The target was a Rieske family ferredoxin from Pseudomonadota, a type of iron-sulfur protein that carries electrons.

Target sequence, possibly one domain of the full protein: MNILQWHHVCACDDVDEEDVIEFQHDGKLYAVYHTPSGFYASAGLCTHETARLTEGLVFGEVIECPMHMGRFHIPTGAAKGAPVCINLVVHPVKVEDNNVFIGLPCD

The site centered on a hydrophobic patch formed by the target's strand residues L57 and F59, with C65, P66 and M69 nearby. Acidic side chains, including D16, E18, D19 and E64, lay around it.

The starting design was a 68-residue minibinder: MSELEKAIRAEAIRLFLKYSRKLIRVKKFFKAAVKKGAPPSEIKRYKELYQITEEKVRFYEKLIKELQ

Computed backbone of the complex, before any changes:
């Protein structure tokens, strides 16, 4: 669980500020965000099953799930209030040469 | 039109379309929140988000027209 592989997601310019794109890897969905403070990644589904975060709304540093009850702080994944109490799983992101990479477990 | 003006206009068109799609999404979230009886503070938040997004749509629409 300690080893990360870096996967290319997109060019930095491919995701506008206050927007999100979907990244698929090994049959799993991930969300990659561009916020005013930088680039971040999380699991692609809201903790409220099946809702795709890429269909949500990004304003500032917050992603709002399409179900309207789930708001999360993008940099940390922290759930921002009731009824949502389960944080998003976040994944490391790095930017190299204007390209965004997501760090995912080998397993 | 200069190469710079062409590039600015192309980017404005792209952003106009982006924010237009976002506005549709905000309307959808707002309607769902009303239907579910969301608190007044959340309804106000959606109205504010709609206004901000609509302002961006208008801005880029105007810019596109000015660069024709």
């Amino acid at each position: 669980m300690n080893i990360l592989q870096w996967h290319h997601v997109c060019a930095c310019d491919d995701v506008d500020e206050e927007d999100v794109i979907e990244f698929q890897h090994d049959g799993k969905l991930y969300a990659v965000y561009h916020t005013p403070s930088g680039f971040y990644a999380s699991a692609g589904l809201c903790t409220h099953e099946t809702a795709r975060l890429t269909e949500g709304l990004v304003f500032g540093e917050v992603i709002e799930c399409p179900m309207h009850m789930g708001r999360f702080h993008i940099p940390t994944g922290a759930a921002k209030g009731a009824p949502v109490c389960i944080n998003l799983v976040v994944h490391p992101v790095k930017v190299e040469d204007n390209n965004v990479f997501i760090g995912l477990p080998c397993d | 039109m200069s190469e710079l003006e062409k590039a600015i206009r192309a980017e404005a068109i792209r952003l106009f379309l982006k924010y237009s799609r976002k506005l549709i999404r905000v309307k959808k979230f707002f309607k769902a929140a009303v239907k579910k009886g969301a608190p007044p503070s959340e309804i106000k938040r959606y109205k504010e988000l709609y206004q901000i997004t609509e302002e961006k749509v208008r801005f880029y629409e105007k810019l596109i027209k000015e660069l024709q």

It met the target with two helices joined by a loop. Each trial made one substitution in the parent sequence, meaning the best design up to that point, and was compared with that parent. All structures were modeled, so every effect on binding is a prediction rather than a measurement.

Trial 1 made the substitution K28Y in helix 1, where the lysine had no stable contact with the target. The calculation was indifferent to it, and the parent sequence stayed. The tyrosine found no lasting partner either, which probably explains why trading a charge for an aromatic ring mattered so little.

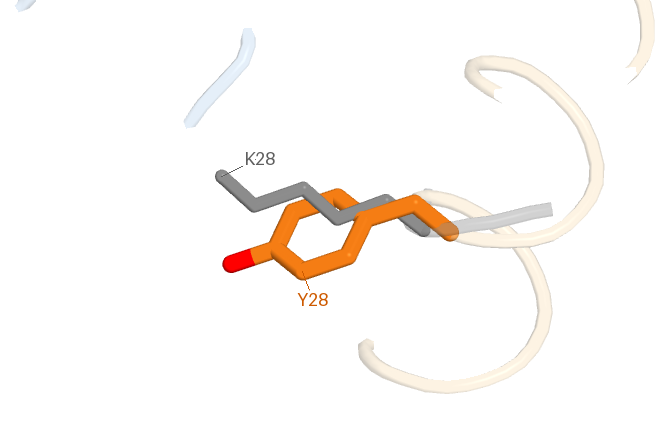
K28Y is shown with the old side chain in gray and the new in orange; target residues are blue in close-ups, but none is near enough to appear here. Here and below, any dashes link polar atoms that lie close in one sampled model; only those that persist from model to model count as bonds in the text.

Trial 2 tested R25Y, also in helix 1, replacing an arginine that rested against the target's E55 and L57. This was disfavored by the calculation and dropped. The variant could not be placed on the target with confidence, so its contacts were unknown. A rigid, neutral ring may be a poor substitute for a flexible cation on such an acidic surface.

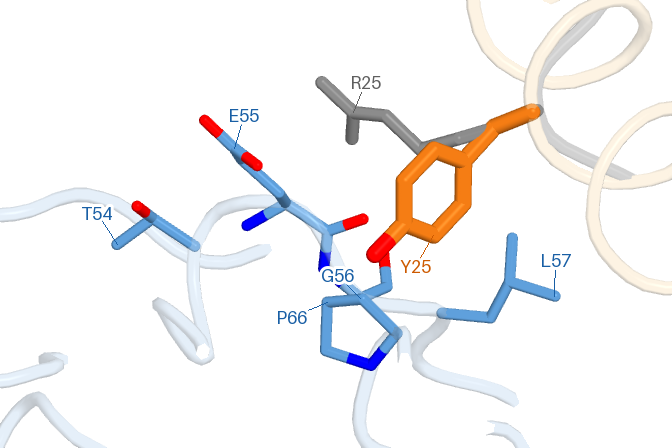
R25Y is overlaid on the parent's pose, near target T54, E55, G56, L57 and P66.

Trial 3 moved to helix 2 with R45Y. The arginine formed a salt bridge with the target's E64 but also lay near the like charge of the target's R71. The calculation disfavored the tyrosine, and it was not kept. No reliable binding arrangement emerged. Removing the positive charge would have relieved any repulsion, but losing the salt bridge plausibly cost more.

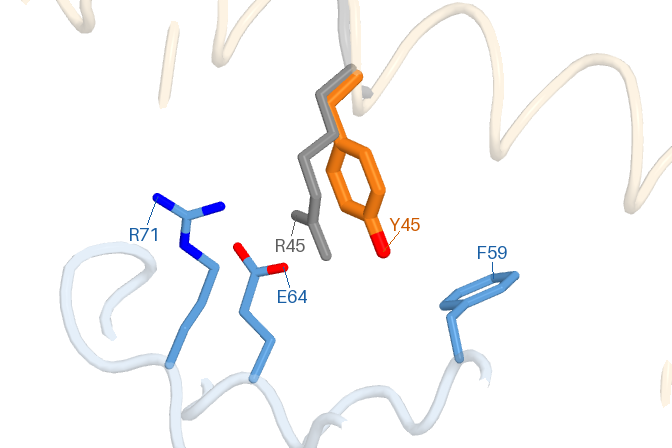
R45Y is overlaid on the parent's pose, beside target F59, E64 and R71.

Trial 4 tried R45K on that same arginine, between the target's E64 and R71. Lysine was strongly favored by the calculation and entered the parent sequence. It preserved the bridge to E64, remained near R71, and now lay against the target's F59. Elsewhere, the binder's Y19 gained a hydrogen bond to target D16, and its K22 and R25 gained salt bridges to target D19. In exchange, binder K18 stopped packing against target D16, and K22 lost its contacts with target F59 and the E18 backbone. The slimmer cation may have let the whole binder settle differently while keeping the charge pair that tyrosine could not supply.

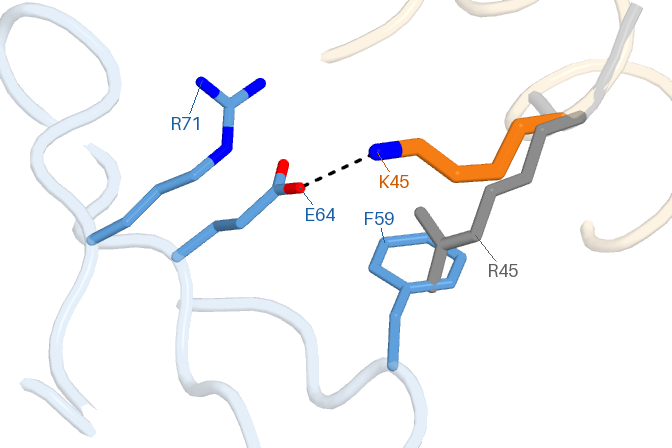
R45K is shown with the old binder laid onto the new pose, beside target F59, E64 and R71.

In trial 5, F29Y added a hydroxyl to a helix 1 ring nestled among the target's G56, L57, E64, C65, P66 and M69. The calculation strongly disfavored it, so phenylalanine stayed. The variant's position on the target was uncertain. This snug, largely nonpolar spot probably offered the hydroxyl neither room nor a hydrogen bond to repay its removal from water.

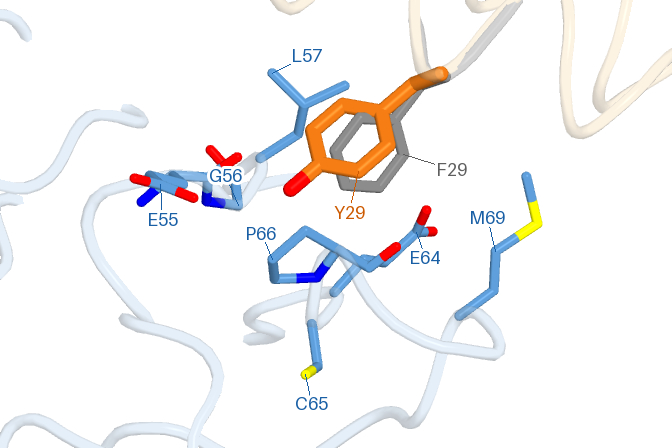
F29Y is overlaid on the parent's pose, among target G56, L57, E64, C65, P66 and M69.

Trial 6, V26A, trimmed a helix 1 valine that leaned on the target's L57. It was neither favored nor disfavored, and valine was retained. Alanine only grazed L57, while binder R14 gained a salt bridge to target D14 and binder K22 packed against target D19. Those gains may have offset the loss, or the valine may have contributed little.

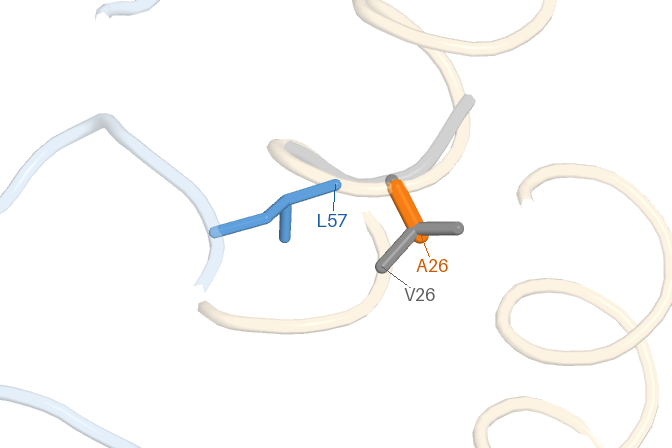
V26A is shown next to target L57.

Trial 7 introduced Y46W in helix 2. The tyrosine lay against the target's L57 and F59 and hydrogen-bonded to its E64. Tryptophan was heavily disfavored by the calculation and discarded. The model gave no dependable placement for it. Tyrosine combines a flat packing surface with a hydroxyl at its tip, and the bulkier indole likely could not fill both roles in that space.

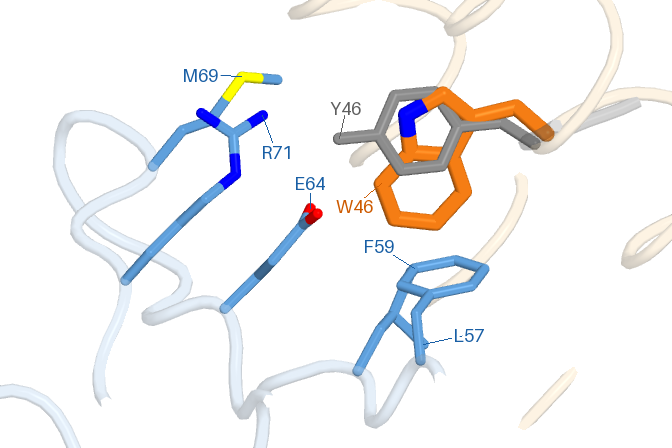
Y46W is overlaid on the parent's pose, near target L57, F59, E64, M69 and R71.

Trial 8 placed A38M in the binder's loop, where alanine had no consistent contact with the target. The calculation favored methionine, which joined K45 in the parent sequence. The new side chain brushed the target's M69, and binder K36 gained a hydrogen bond to the backbone of target H68. A longer, flexible nonpolar group may have extended the edge of the interface, although so light a touch only partly explains the result.

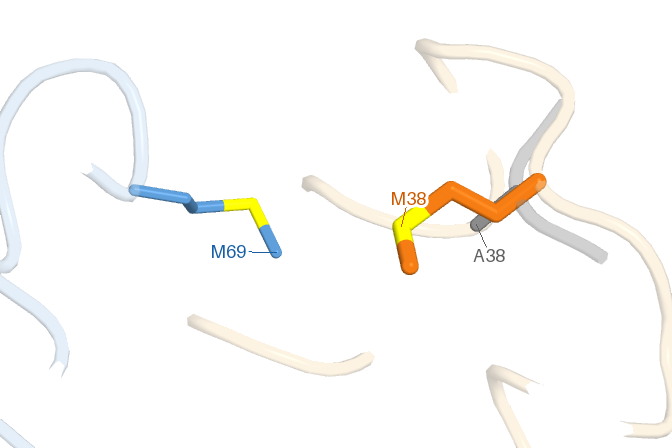
A38M is shown next to target M69.

Trial 9 repeated R25Y in the updated parent sequence. By then the arginine formed a salt bridge with target D19, hydrogen-bonded to the backbone of T54 and G56, and rested on E55. This time the substitution was strongly disfavored, and arginine stayed. Again the variant had no trustworthy placement. Tyrosine cannot reproduce a guanidinium group's charge and spread of hydrogen bond donors, and the larger penalty may reflect how much more the arginine was now doing.

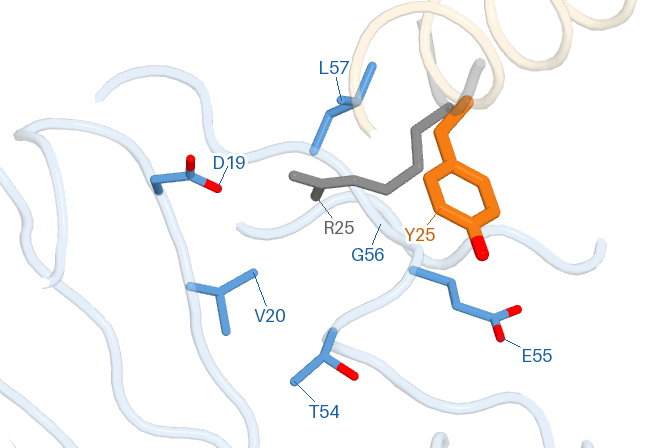
R25Y is overlaid on the parent's pose, near target D19, V20, T54, E55, G56 and L57.

Trial 10 tested K22Q on the helix 1 lysine that also paired with the target's D19. The calculation disfavored it by a wide margin, leaving the parent sequence unchanged. How the variant would sit on the target was unresolved. Glutamine is polar and fairly long but neutral, which suggests that the positive charge was what mattered here.

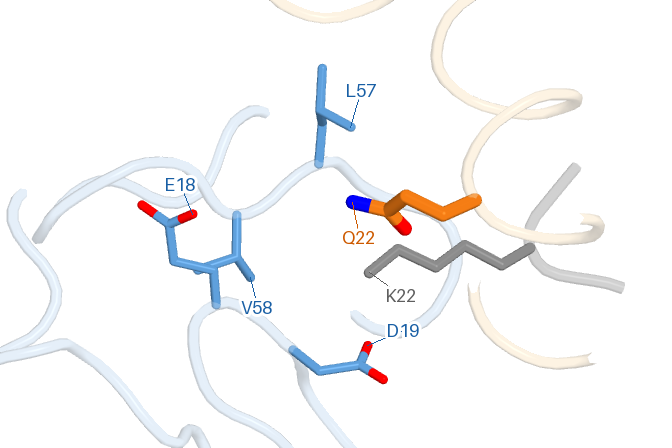
K22Q is shown with target E18, D19, L57 and V58.

Trial 11 made L49E in helix 2, where leucine contacted the target's L57 and F59. Glutamate was disfavored by the calculation and set aside. It still lay against F59 but no longer against L57. Binder K22 lost its bridge to target D19, while binder K36 gained packing with target M69. A carboxylate was probably unwelcome beside a hydrophobic patch bordered by acids.

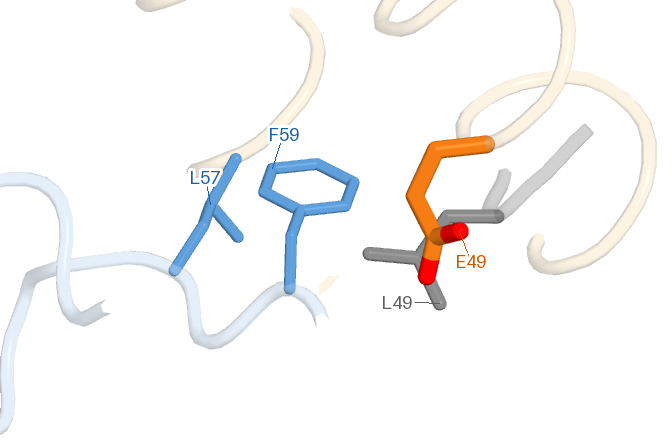
L49E is shown beside target L57 and F59.

In trial 12, L15K replaced a helix 1 leucine that lacked any persistent target contact. The calculation showed no real preference, so leucine remained. The lysine only just reached the target's D13, and a glancing encounter between opposite charges was presumably worth little.

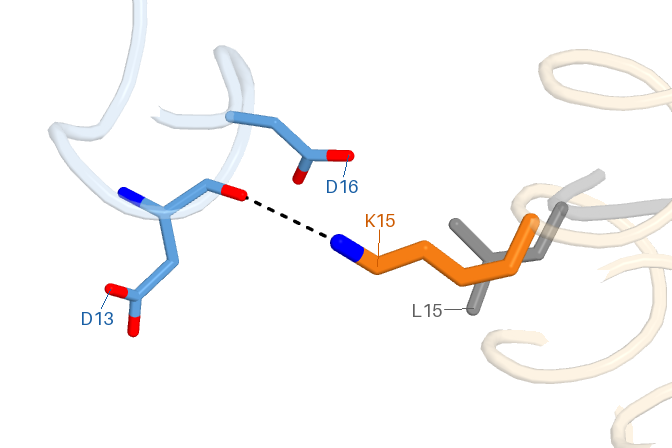
L15K is shown near target D13 and D16.

Trial 13 applied L49R to the helix 2 leucine resting on the target's L57 and F59. Arginine was favored by the calculation and carried forward with K45 and M38. It kept the F59 contact, formed a salt bridge with target E18, and hydrogen-bonded to the backbone of target V58. Its hydrocarbon stem apparently did part of leucine's job, while its positive tip reached partners that glutamate could not satisfy.

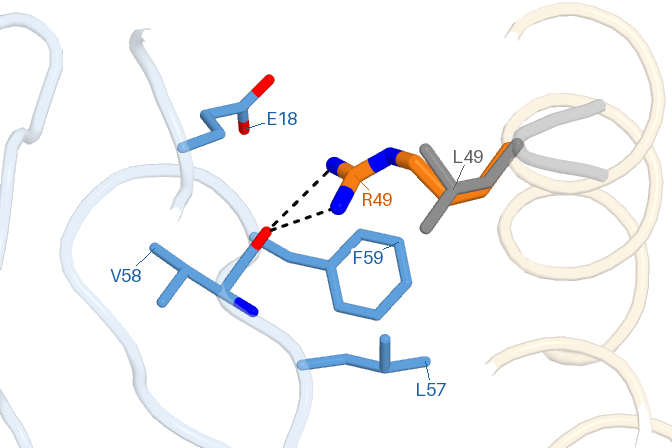
L49R is shown with target E18, L57, V58 and F59.

Trial 14 retested L15K in this parent sequence, where the leucine still made no regular contact with the target. Once more it was neither favored nor disfavored, and it was not adopted. The lysine skimmed target D13, and binder R25 gained packing against target L57. Position 15 seemed too peripheral for the added charge to count.

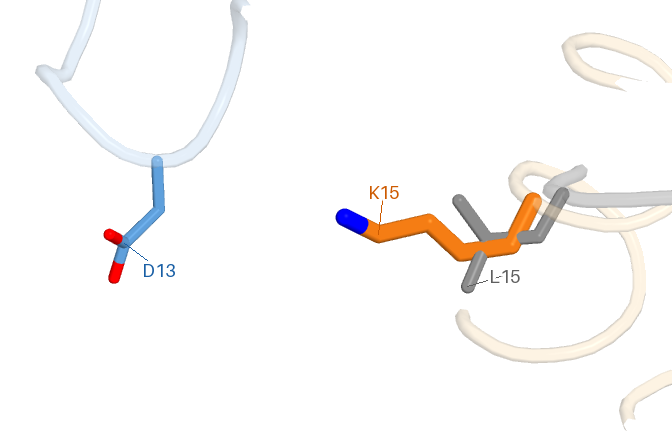
L15K is shown near target D13.

Trial 15 made E55A in the binder's helix 2, at a glutamate with no steady partner on the target. The calculation rated the two about equally, and the parent sequence stood. Alanine did not engage the target either, suggesting that removing a negative charge outside the interface offered little, even against an acidic site.

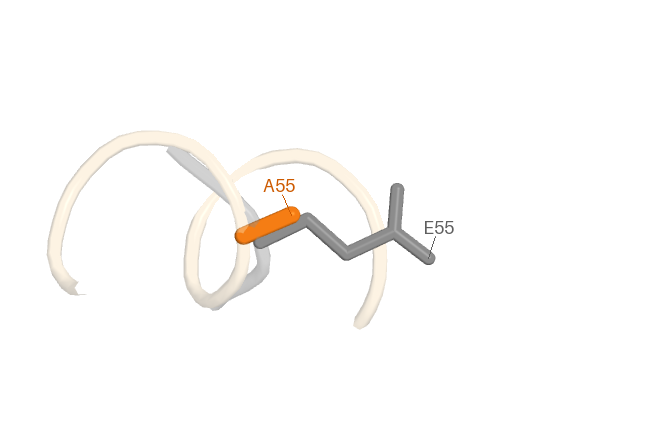
The binder's E55A is shown, with no target residue near enough to draw.

Trial 16, R49S, shortened the helix 2 arginine that engaged the target's E18, F59 and V58 backbone. The calculation disfavored serine, and arginine was kept. Serine made only faint contact with F59 and lacked the bonds to E18 and V58, and binder K22 lost its bridge to target D19. Taken with leucine and glutamate, this suggested that the position rewarded both reach and positive charge.

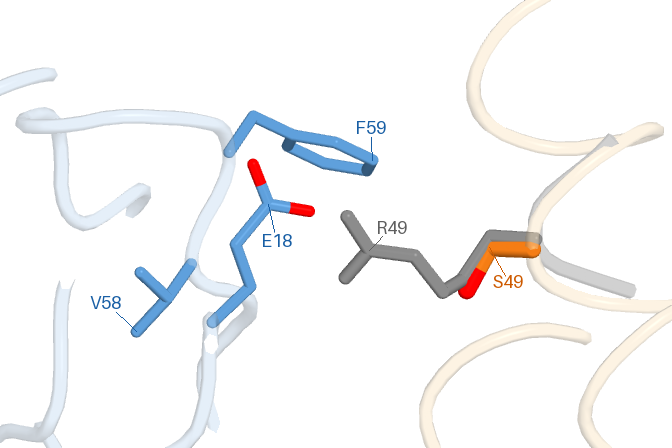
R49S is shown with target E18, V58 and F59.

The best design overall came from trial 13 and combined R45K, A38M and L49R. It was strongly favored by the calculation over the starting design, and its interface was predicted with confidence.

Final sequence: MSELEKAIRAEAIRLFLKYSRKLIRVKKFFKAAVKKGMPPSEIKKYKERYQITEEKVRFYEKLIKELQ

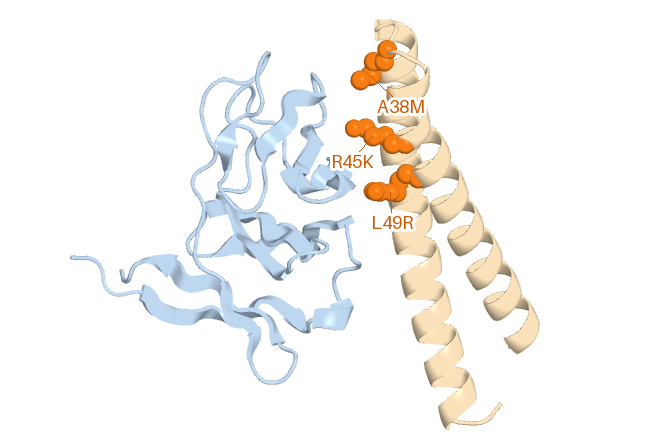
The whole final complex is shown with the target in pale blue, the binder in pale orange, and the side chains changed by A38M, R45K and L49R as orange spheres.

The predictions favored a binder that covered the target's hydrophobic patch with closely fitted aromatics and met the surrounding acids with long, positive side chains. At the center, that meant phenylalanine at binder position 29, against target L57, P66 and their neighbors, and tyrosine at 46, against target L57 and F59 with a hydrogen bond to E64. Around them, the binder's K22 and R25 paired with target D19, its K45 with target E64, and its R49 with target E18, the last two also lying against target F59. Methionine at binder position 38 extended the packing to target M69. The binder's K18, Y19 and K56 engaged target D16 in the final model, though none was tested by substitution.

The changes to avoid, by these predictions, were a hydroxyl on the ring at binder position 29, a larger ring at 46, loss of the positive charge at 22, 25 or 45, and an acidic or very short side chain at 49. Charge alone did not settle the choice, since lysine was much preferred to arginine at 45. The substitutions tried at binder positions 15, 26, 28 and 55 made little predicted difference.